Side chain edits in a minibinder against Endonuclease I

The target was Endonuclease I from Gammaproteobacteria.

Target sequence: MKKILYASLLLLTLNGCSELEQVLTELEQAIPENSNSQSLTYHDIRPVFWGQVYSNGGNTLYCEQSFGKRHGRNINIEHVFPMSWVTKSLKCGTRNQCRNSSDRFNRIEADLHNLYPALAEINDLRGAMSFVIIKGEKRVRKGCDFEVDKRSYKAEPRPEVRGNIARAMLYMADNYKELKLFKSQRKLMEKWHREDPPDSEEKRRNRLIESIQGNRNPYIG

Starting binder sequence: MEKGGIKNPQVGLIVSDDGEAAIVFHMNYKGDSYFTMEPIKPEEVKKIDKEKLEKAAEDLADMAVEQLKDLPFEEQFKKFKEIAKEIKEELL

Structure prediction before any mutation:
Amino acid sequence: MKKILYASLLLLTLNGCSELEQVLTELEQAIPENSNSQSLTYHDIRPVFWGQVYSNGGNTLYCEQSFGKRHGRNINIEHVFPMSWVTKSLKCGTRNQCRNSSDRFNRIEADLHNLYPALAEINDLRGAMSFVIIKGEKRVRKGCDFEVDKRSYKAEPRPEVRGNIARAMLYMADNYKELKLFKSQRKLMEKWHREDPPDSEEKRRNRLIESIQGNRNPYIG
Amino acid sequence: MEKGGIKNPQVGLIVSDDGEAAIVFHMNYKGDSYFTMEPIKPEEVKKIDKEKLEKAAEDLADMAVEQLKDLPFEEQFKKFKEIAKEIKEELL
């Protein structure tokens, strides 16, 4: 992407090497010198997430709690494909160590297709858990259809978002070669994708994210 | 649970489709996320129950608060992995 922008260099047809050299120098000065230039980071993308993707509010992923233009401190951003799996796959340390040392990690962390609003308490509880169907477990919070099994390190989301979750998980595993799903997890995500197809809101979100970051989630269409 | 800068300590047990098993360790510490897995033998899975995993999560927090607080940033993840290995041996 950055190289394409610079490939549009317009050269004036001037006589003499010094004039061409001056034009090239001016174009180089217009391109920021950037030993630290990176793709947008998750820190940069957070205002875009709240201000563009959810500018009119929405509902949290796991608990379906509605929020308006002000989301409140109790609602944060869920990475559906967990960043803990990414740090392990890239072998880059803690999450902050990875942010400081890996352009690849920063690209993956900032991918809007993987980001959903969530109650901070539930996001923290889910941690890096895999998804599953849990029979007979109590909900972790009254009024929220979300169950966990700490022994197997797995969580069960409500049926109405299993497609959203599945499409994010499948997209991340397909879009980034370093990211893998266990066979059972992929089979379950493919099943949830079929059983809970995309709705108009997810399609709106997909088109909006494409306009922001240049690609769409093909599982949504 | 929050203790001395530790937030949401979690210890869990994963068994893959192929029967391979590992203990998962996850916590937040001073706004950073720490994650590692320690493999175990499949036959060792039955030695571990819910109560042991809950205690292991408390032990993770206690040991991390004490052992990470004086370390440079660059050494904290290595120490976290050492703590995870120690807790694995206590679980087994």

Every structure and binding effect described here was predicted by computation, not measured.

The first mutant changed the binder's Val11 to Met and scored far below the starting design. Valine, on the first strand, had only grazed the target's Lys150. With methionine, the binder could not be placed reliably on the target, and so faint an original contact did not explain why.

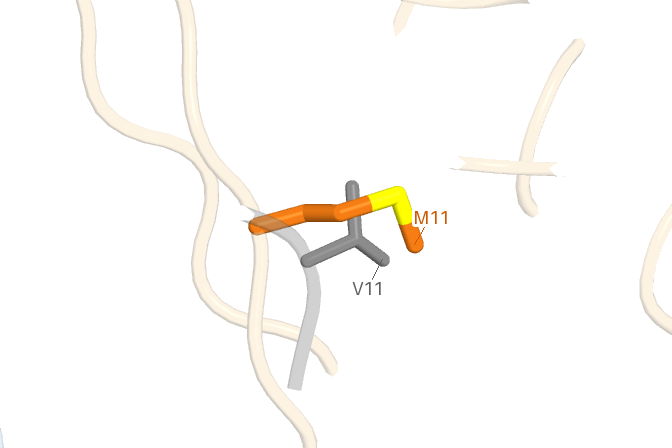
Val11 to Met, overlaid on the earlier pose, with the old side chain gray and the new one orange; target residues, blue in close-ups, are too distant to appear here. Only one of the repeated predictions is pictured each time, with dashes for its possible hydrogen bonds; the discussion ignores those that don't recur across predictions.

Changing Asp17 to Ile also ranked far worse than the start. From its loop, the aspartate had rested against the target's Ser184 and hydrogen bonded to both its side chain and its backbone. Isoleucine's hydrocarbon side chain cannot make such bonds, which may be why no dependable complex emerged.

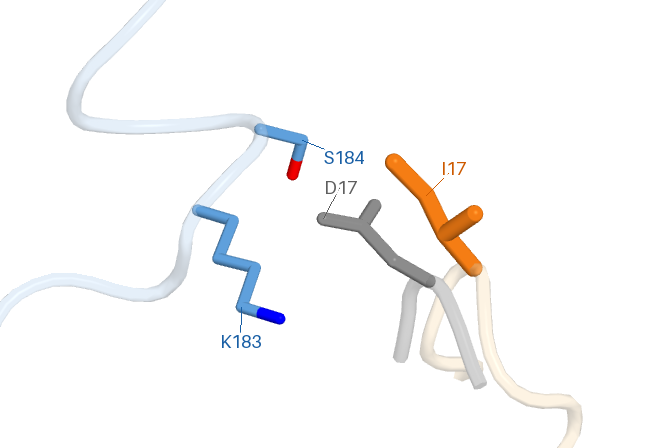
Asp17 to Ile on the earlier pose, beside the target's Lys183 and Ser184.

Ser33 to Glu, on the third strand, scored far above the start. Serine had lain against the target's Arg95, with a hydrogen bond between their backbones. Glutamate kept those contacts and added a salt bridge to Arg95 and a hydrogen bond to the target's Ser84. Its reach and negative charge probably suited a basic, polar patch that serine was too short to engage fully. This mutant became the running best, and Glu33 was carried forward.

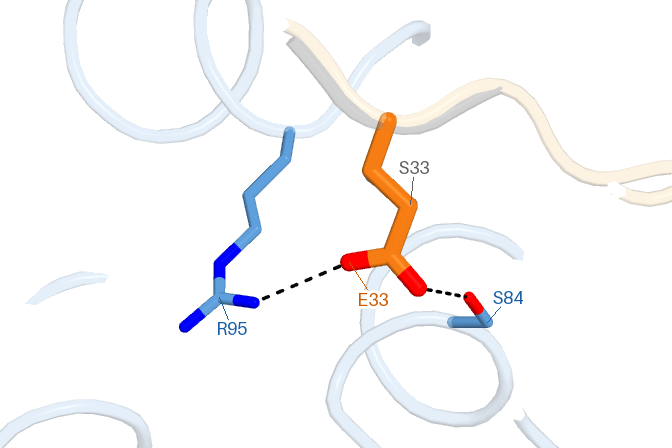
Ser33 to Glu, with the target's Ser84 and Arg95.

A mutant combining Val24 to Ile, Asp32 to Tyr and Phe73 to Ser ranked far worse than the running best. Val24, on the second strand, had touched the target's Tyr153. Asp32, on the third, had hydrogen bonded along target residues Thr94 to Asn96, while Phe73, on the third helix, had leaned on Asn96 and Gln97. The mutant's placement was uncertain. A bulky ring in place of the compact aspartate was a plausible cause, but the edits could not be separated.

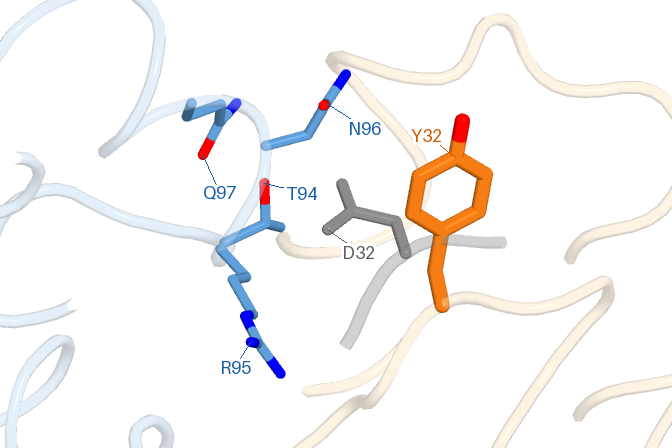
Asp32 to Tyr, with the target's Thr94, Arg95, Asn96 and Gln97.

Together, Asp17 to Gln, Glu33 to Trp and Met37 to Asp scored far below the running best. No trustworthy binding geometry was predicted. Tryptophan could not supply the salt bridge to the target's Arg95, glutamine altered the group bonding to Ser184, and aspartate replaced a flexible, greasy third-strand side chain that had lain against the target's Lys88. Any of these might have contributed.

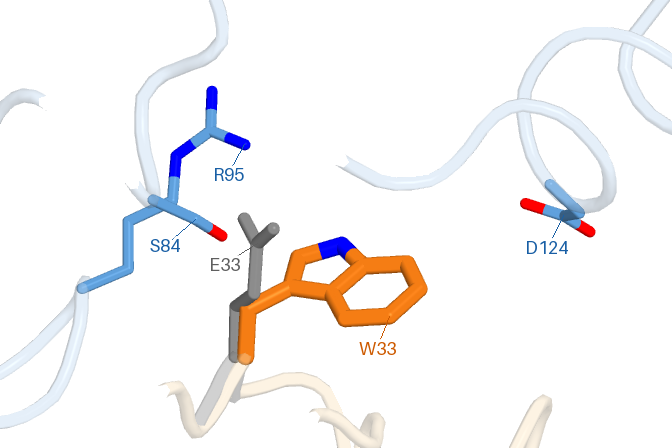
Glu33 to Trp on the earlier pose, near the target's Ser84, Arg95 and Asp124.

The next mutant carried Gln10 to Val, His26 to Met and Glu33 to Asp, and it ranked far worse. Gln10, on the first strand, had hydrogen bonded to the target's Tyr153 and Leu125 backbone, and His26, on the second, to its Ser84. Both gave way to nonpolar side chains, while aspartate kept the charge of Glu33 with less reach. Lost polar contacts could account for the lack of a convincing pose, though no edit could be blamed individually.

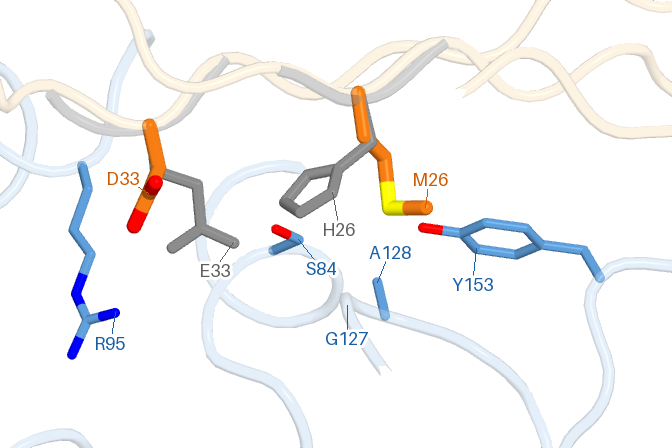
Glu33 to Asp and His26 to Met on the earlier pose, with the target's Ser84, Arg95, Gly127, Ala128 and Tyr153.

With Asp49 to Ser, the design scored far below the running best. This loop aspartate had only brushed the target's Arg151, and serine made no lasting contact. The binder shifted, and its Phe73 no longer rested against the target's Asn96. Negative charge near Arg151 may have helped at a distance, or the aspartate may have supported the loop's shape.

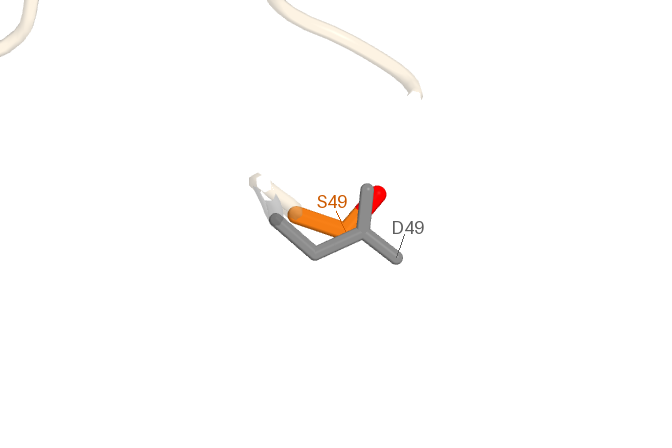
Asp49 to Ser, with the old binder overlaid on the new pose and no target residue near enough to draw.

Gly31 to Tyr ranked far worse as well. The loop glycine had sat just within reach of the target's Asn96, and the mutant had no well-defined position on the target. Glycine allows tight turns and takes up little room, so tyrosine may have strained or crowded the loop.

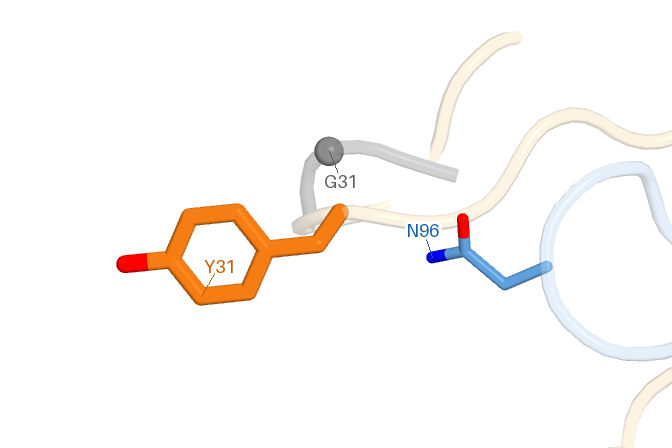
Gly31 to Tyr on the earlier pose, beside the target's Asn96.

Making Phe35 to Lys, Leu53 to Met and Phe77 to Val at once gave a mutant that scored far below the running best. Phe35, on the third strand, had nestled among the target's Ser84, Trp85, Lys88 and Ala128. Leu53, on the second helix, had met the target's Arg151, and Phe77, on the third, had covered its Gly93 and Thr94. The new complex was unresolved. A positive charge beside Lys88 looked unfavorable, but the other edits may have mattered too.

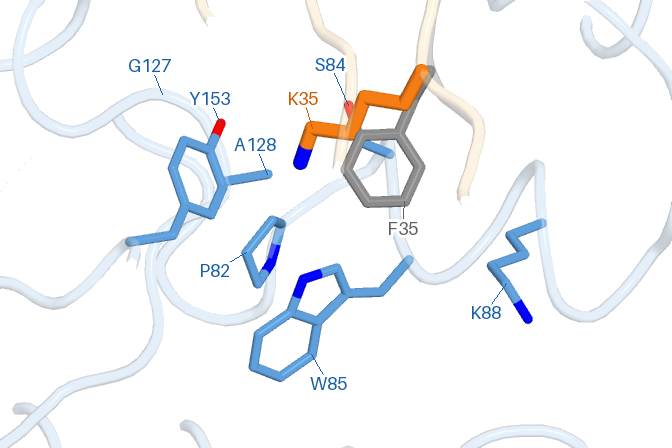
Phe35 to Lys on the earlier pose, among target residues including Ser84, Trp85, Lys88 and Ala128.

Leu13 to Glu, on the first strand, ranked far worse. Leucine had lain against the target's Arg151, and their backbones had shared a hydrogen bond. Although an acid beside arginine might seem attractive, the prediction gave no reliable arrangement. The leucine's hydrophobic bulk may have been needed, either against the target or within the binder's own fold.

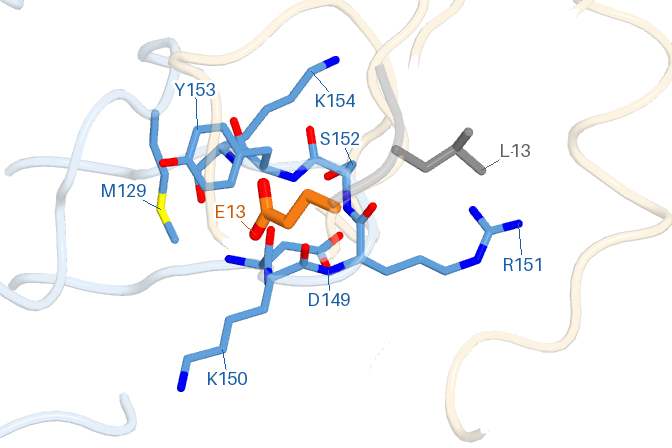
Leu13 to Glu on the earlier pose, with the target's Met129 and Asp149 through Lys154.

A mutant with Glu33 to Lys, Phe35 to Leu and Asp49 to Ile scored far below the running best. It reversed the charge facing the target's Arg95, removed the aromatic ring beside its Trp85 and took away an acid near its Arg151. Repulsion from Arg95 was one reasonable explanation for the doubtful placement that followed, although this mutant did not isolate it.

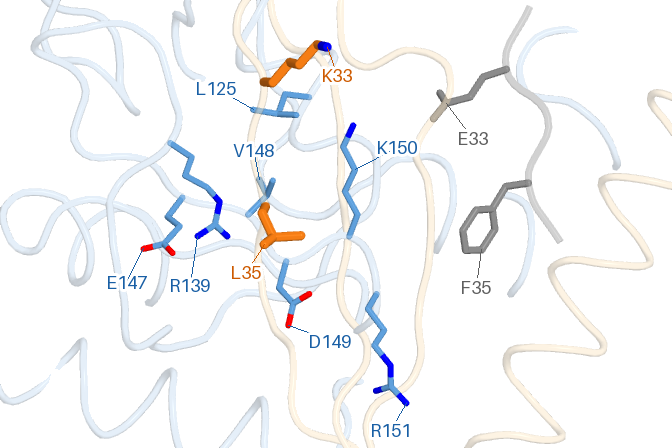
Phe35 to Leu and Glu33 to Lys on the earlier pose, with target residues including Leu125, Arg139 and Arg151.

The combination of Lys7 to Thr, Gln10 to Ile and Leu13 to Ala ranked far worse. In the running best, the loop residue Lys7 had formed a salt bridge with the target's Asp124. The edits removed that charge, the hydrogen-bonding amide of Gln10 and most of the Leu13 side chain. No clear binding mode remained, and each edit's share was unknown.

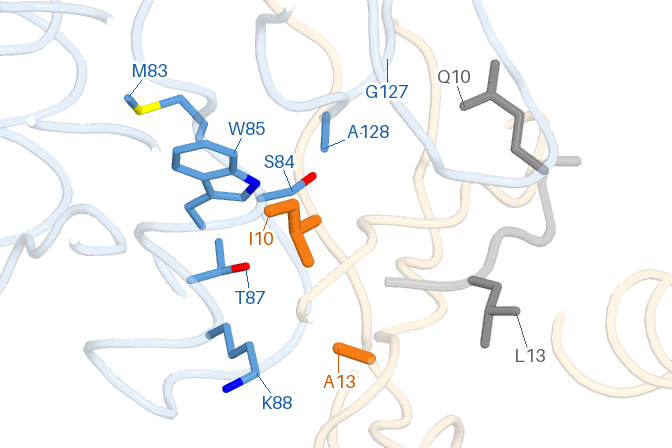
Gln10 to Ile and Leu13 to Ala on the earlier pose, with target residues including Ser84, Trp85, Gly127 and Ala128.

On its own, Leu53 to Asp scored far below the running best. The leucine had pressed against the target's Arg151, and the mutant could not be positioned with any certainty. As at position 13, trading a leucine for an acid near this arginine did not pay. Aspartate offers little nonpolar surface and is a poor helix former, and either property could have been responsible.

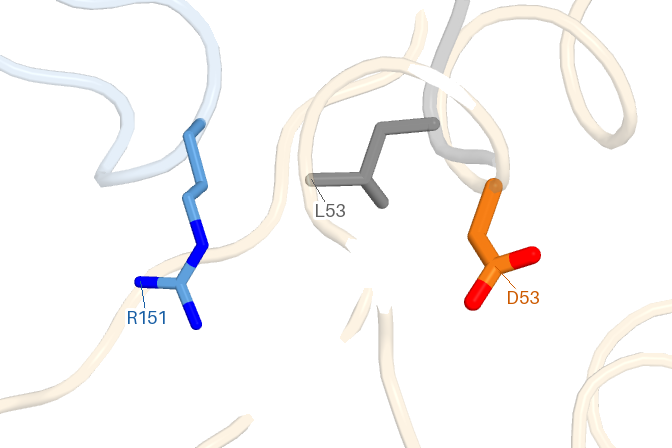
Leu53 to Asp on the earlier pose, next to the target's Arg151.

Asp32 to Ala, Phe35 to Trp and Phe77 to Leu together ranked far worse. Alanine lacked the carboxylate that had bonded around the target's Thr94, tryptophan needed more room beside its Trp85, and leucine offered no flat ring to cover its Gly93 and Thr94. Without a credible modelled complex, these remained possible causes only.

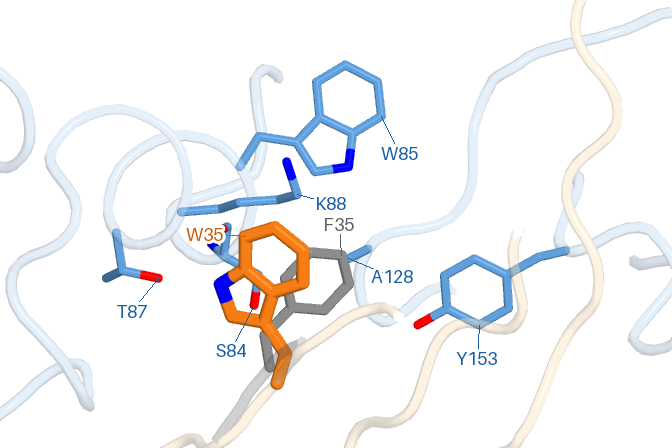
Phe35 to Trp on the earlier pose, among target residues including Ser84, Trp85, Lys88 and Ala128.

Lys46 to Glu, Lys50 to Asp and Glu90 to Lys together ranked far better than the running best. Lys50, on the second helix, had only skimmed the target's Arg151, whereas Asp50 formed a salt bridge with it. Elsewhere, the binder's Ser16 came to rest against the target's Phe182. Positions 46 and 90, on the first and third helices, had no persistent target contact before or after. Replacing a like charge with an opposite one was the most visible explanation, but Asp50 was not tested alone. All three edits were carried forward in the new running best.

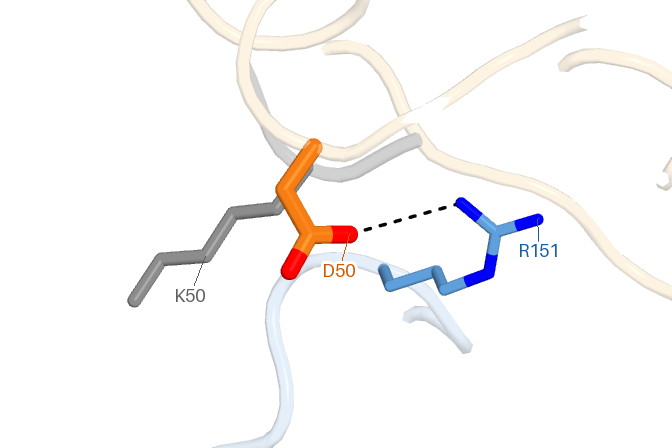
Lys50 to Asp, with the target's Arg151.

Asp32 to Glu scored far below that new running best. Glutamate retained the contacts with the target's Thr94, Arg95 and Asn96, and even added a hydrogen bond to the Asn96 side chain. However, the neighboring binder residue Glu33 lost its backbone bond and close fit with Arg95, and Phe73 lost its backbone bond to the target's Gln97. The longer side chain probably nudged the binder away from this stretch of the target.

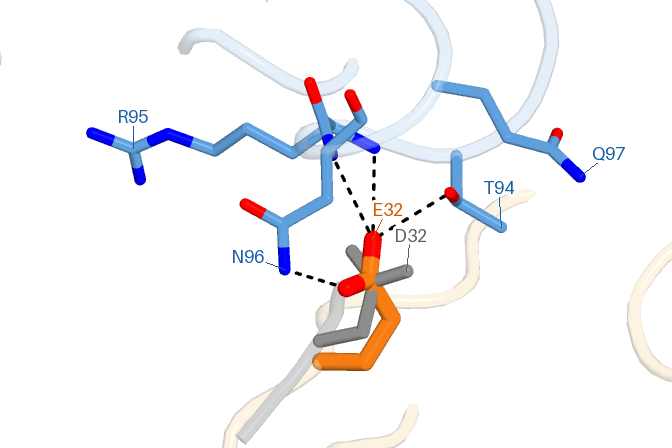
Asp32 to Glu, with the target's Thr94, Arg95, Asn96 and Gln97.

The His26 to Thr mutant ranked far worse. In the running best, histidine had sat against the target's Gly127, while threonine made only glancing contact with its Tyr153. Farther away, the binder's Asp50 lay against Arg151 without the salt bridge, and Phe73 lost its contact with the target's Asn96. The histidine ring may have helped seat the binder as a whole.

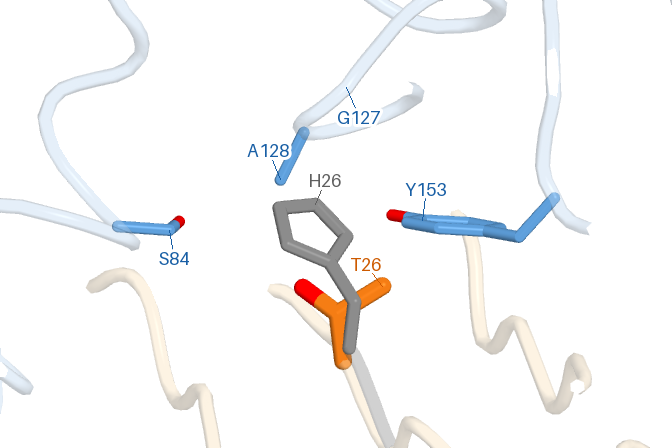
His26 to Thr, with the target's Ser84, Gly127, Ala128 and Tyr153.

The best design overall carried Ser33 to Glu, Lys46 to Glu, Lys50 to Asp and Glu90 to Lys. It ranked far better than the start, and its interface was predicted with confidence.

Final binder sequence: MEKGGIKNPQVGLIVSDDGEAAIVFHMNYKGDEYFTMEPIKPEEVEKIDDEKLEKAAEDLADMAVEQLKDLPFEEQFKKFKEIAKEIKEKLL

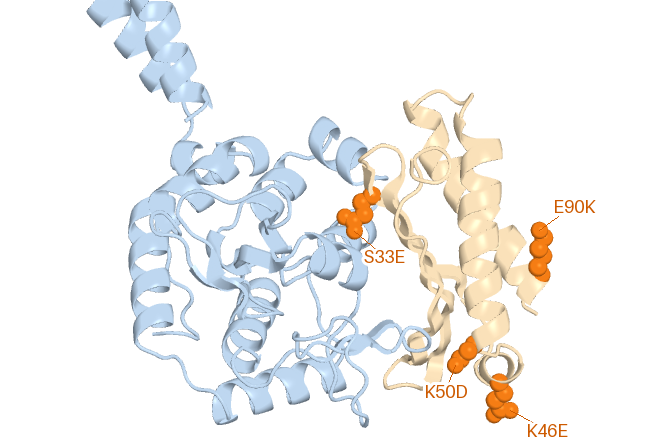
The whole final complex, with the target pale blue, the binder pale orange and side chains that differ from the start as orange spheres.

Against this target, the predictions favored well-placed acids: binder Glu33 facing the target's Arg95 and Ser84 and, as part of a set of charge reversals, binder Asp50 facing its Arg151. They also favored the short Asp32 along target residues Thr94 to Asn96, Asp17 at the target's Ser184, and Asp49 in its binder loop.

Around those charges, the predictions favored keeping the binder's Leu13 and Leu53 against the target's Arg151, His26 by its Gly127, and Val11 and Gly31 at the margins. The best design also kept the amide of Gln10 at the target's Leu125 and Tyr153, and the aromatic rings of Phe35, Phe73 and Phe77 at its Trp85, Gln97 and Thr94 respectively, though these positions were edited only in combinations. The changes to avoid, by these predictions, were turning the leucines beside Arg151 into acids, lengthening Asp32, shrinking His26, removing the acid at position 17 or 49, and enlarging Val11 or Gly31.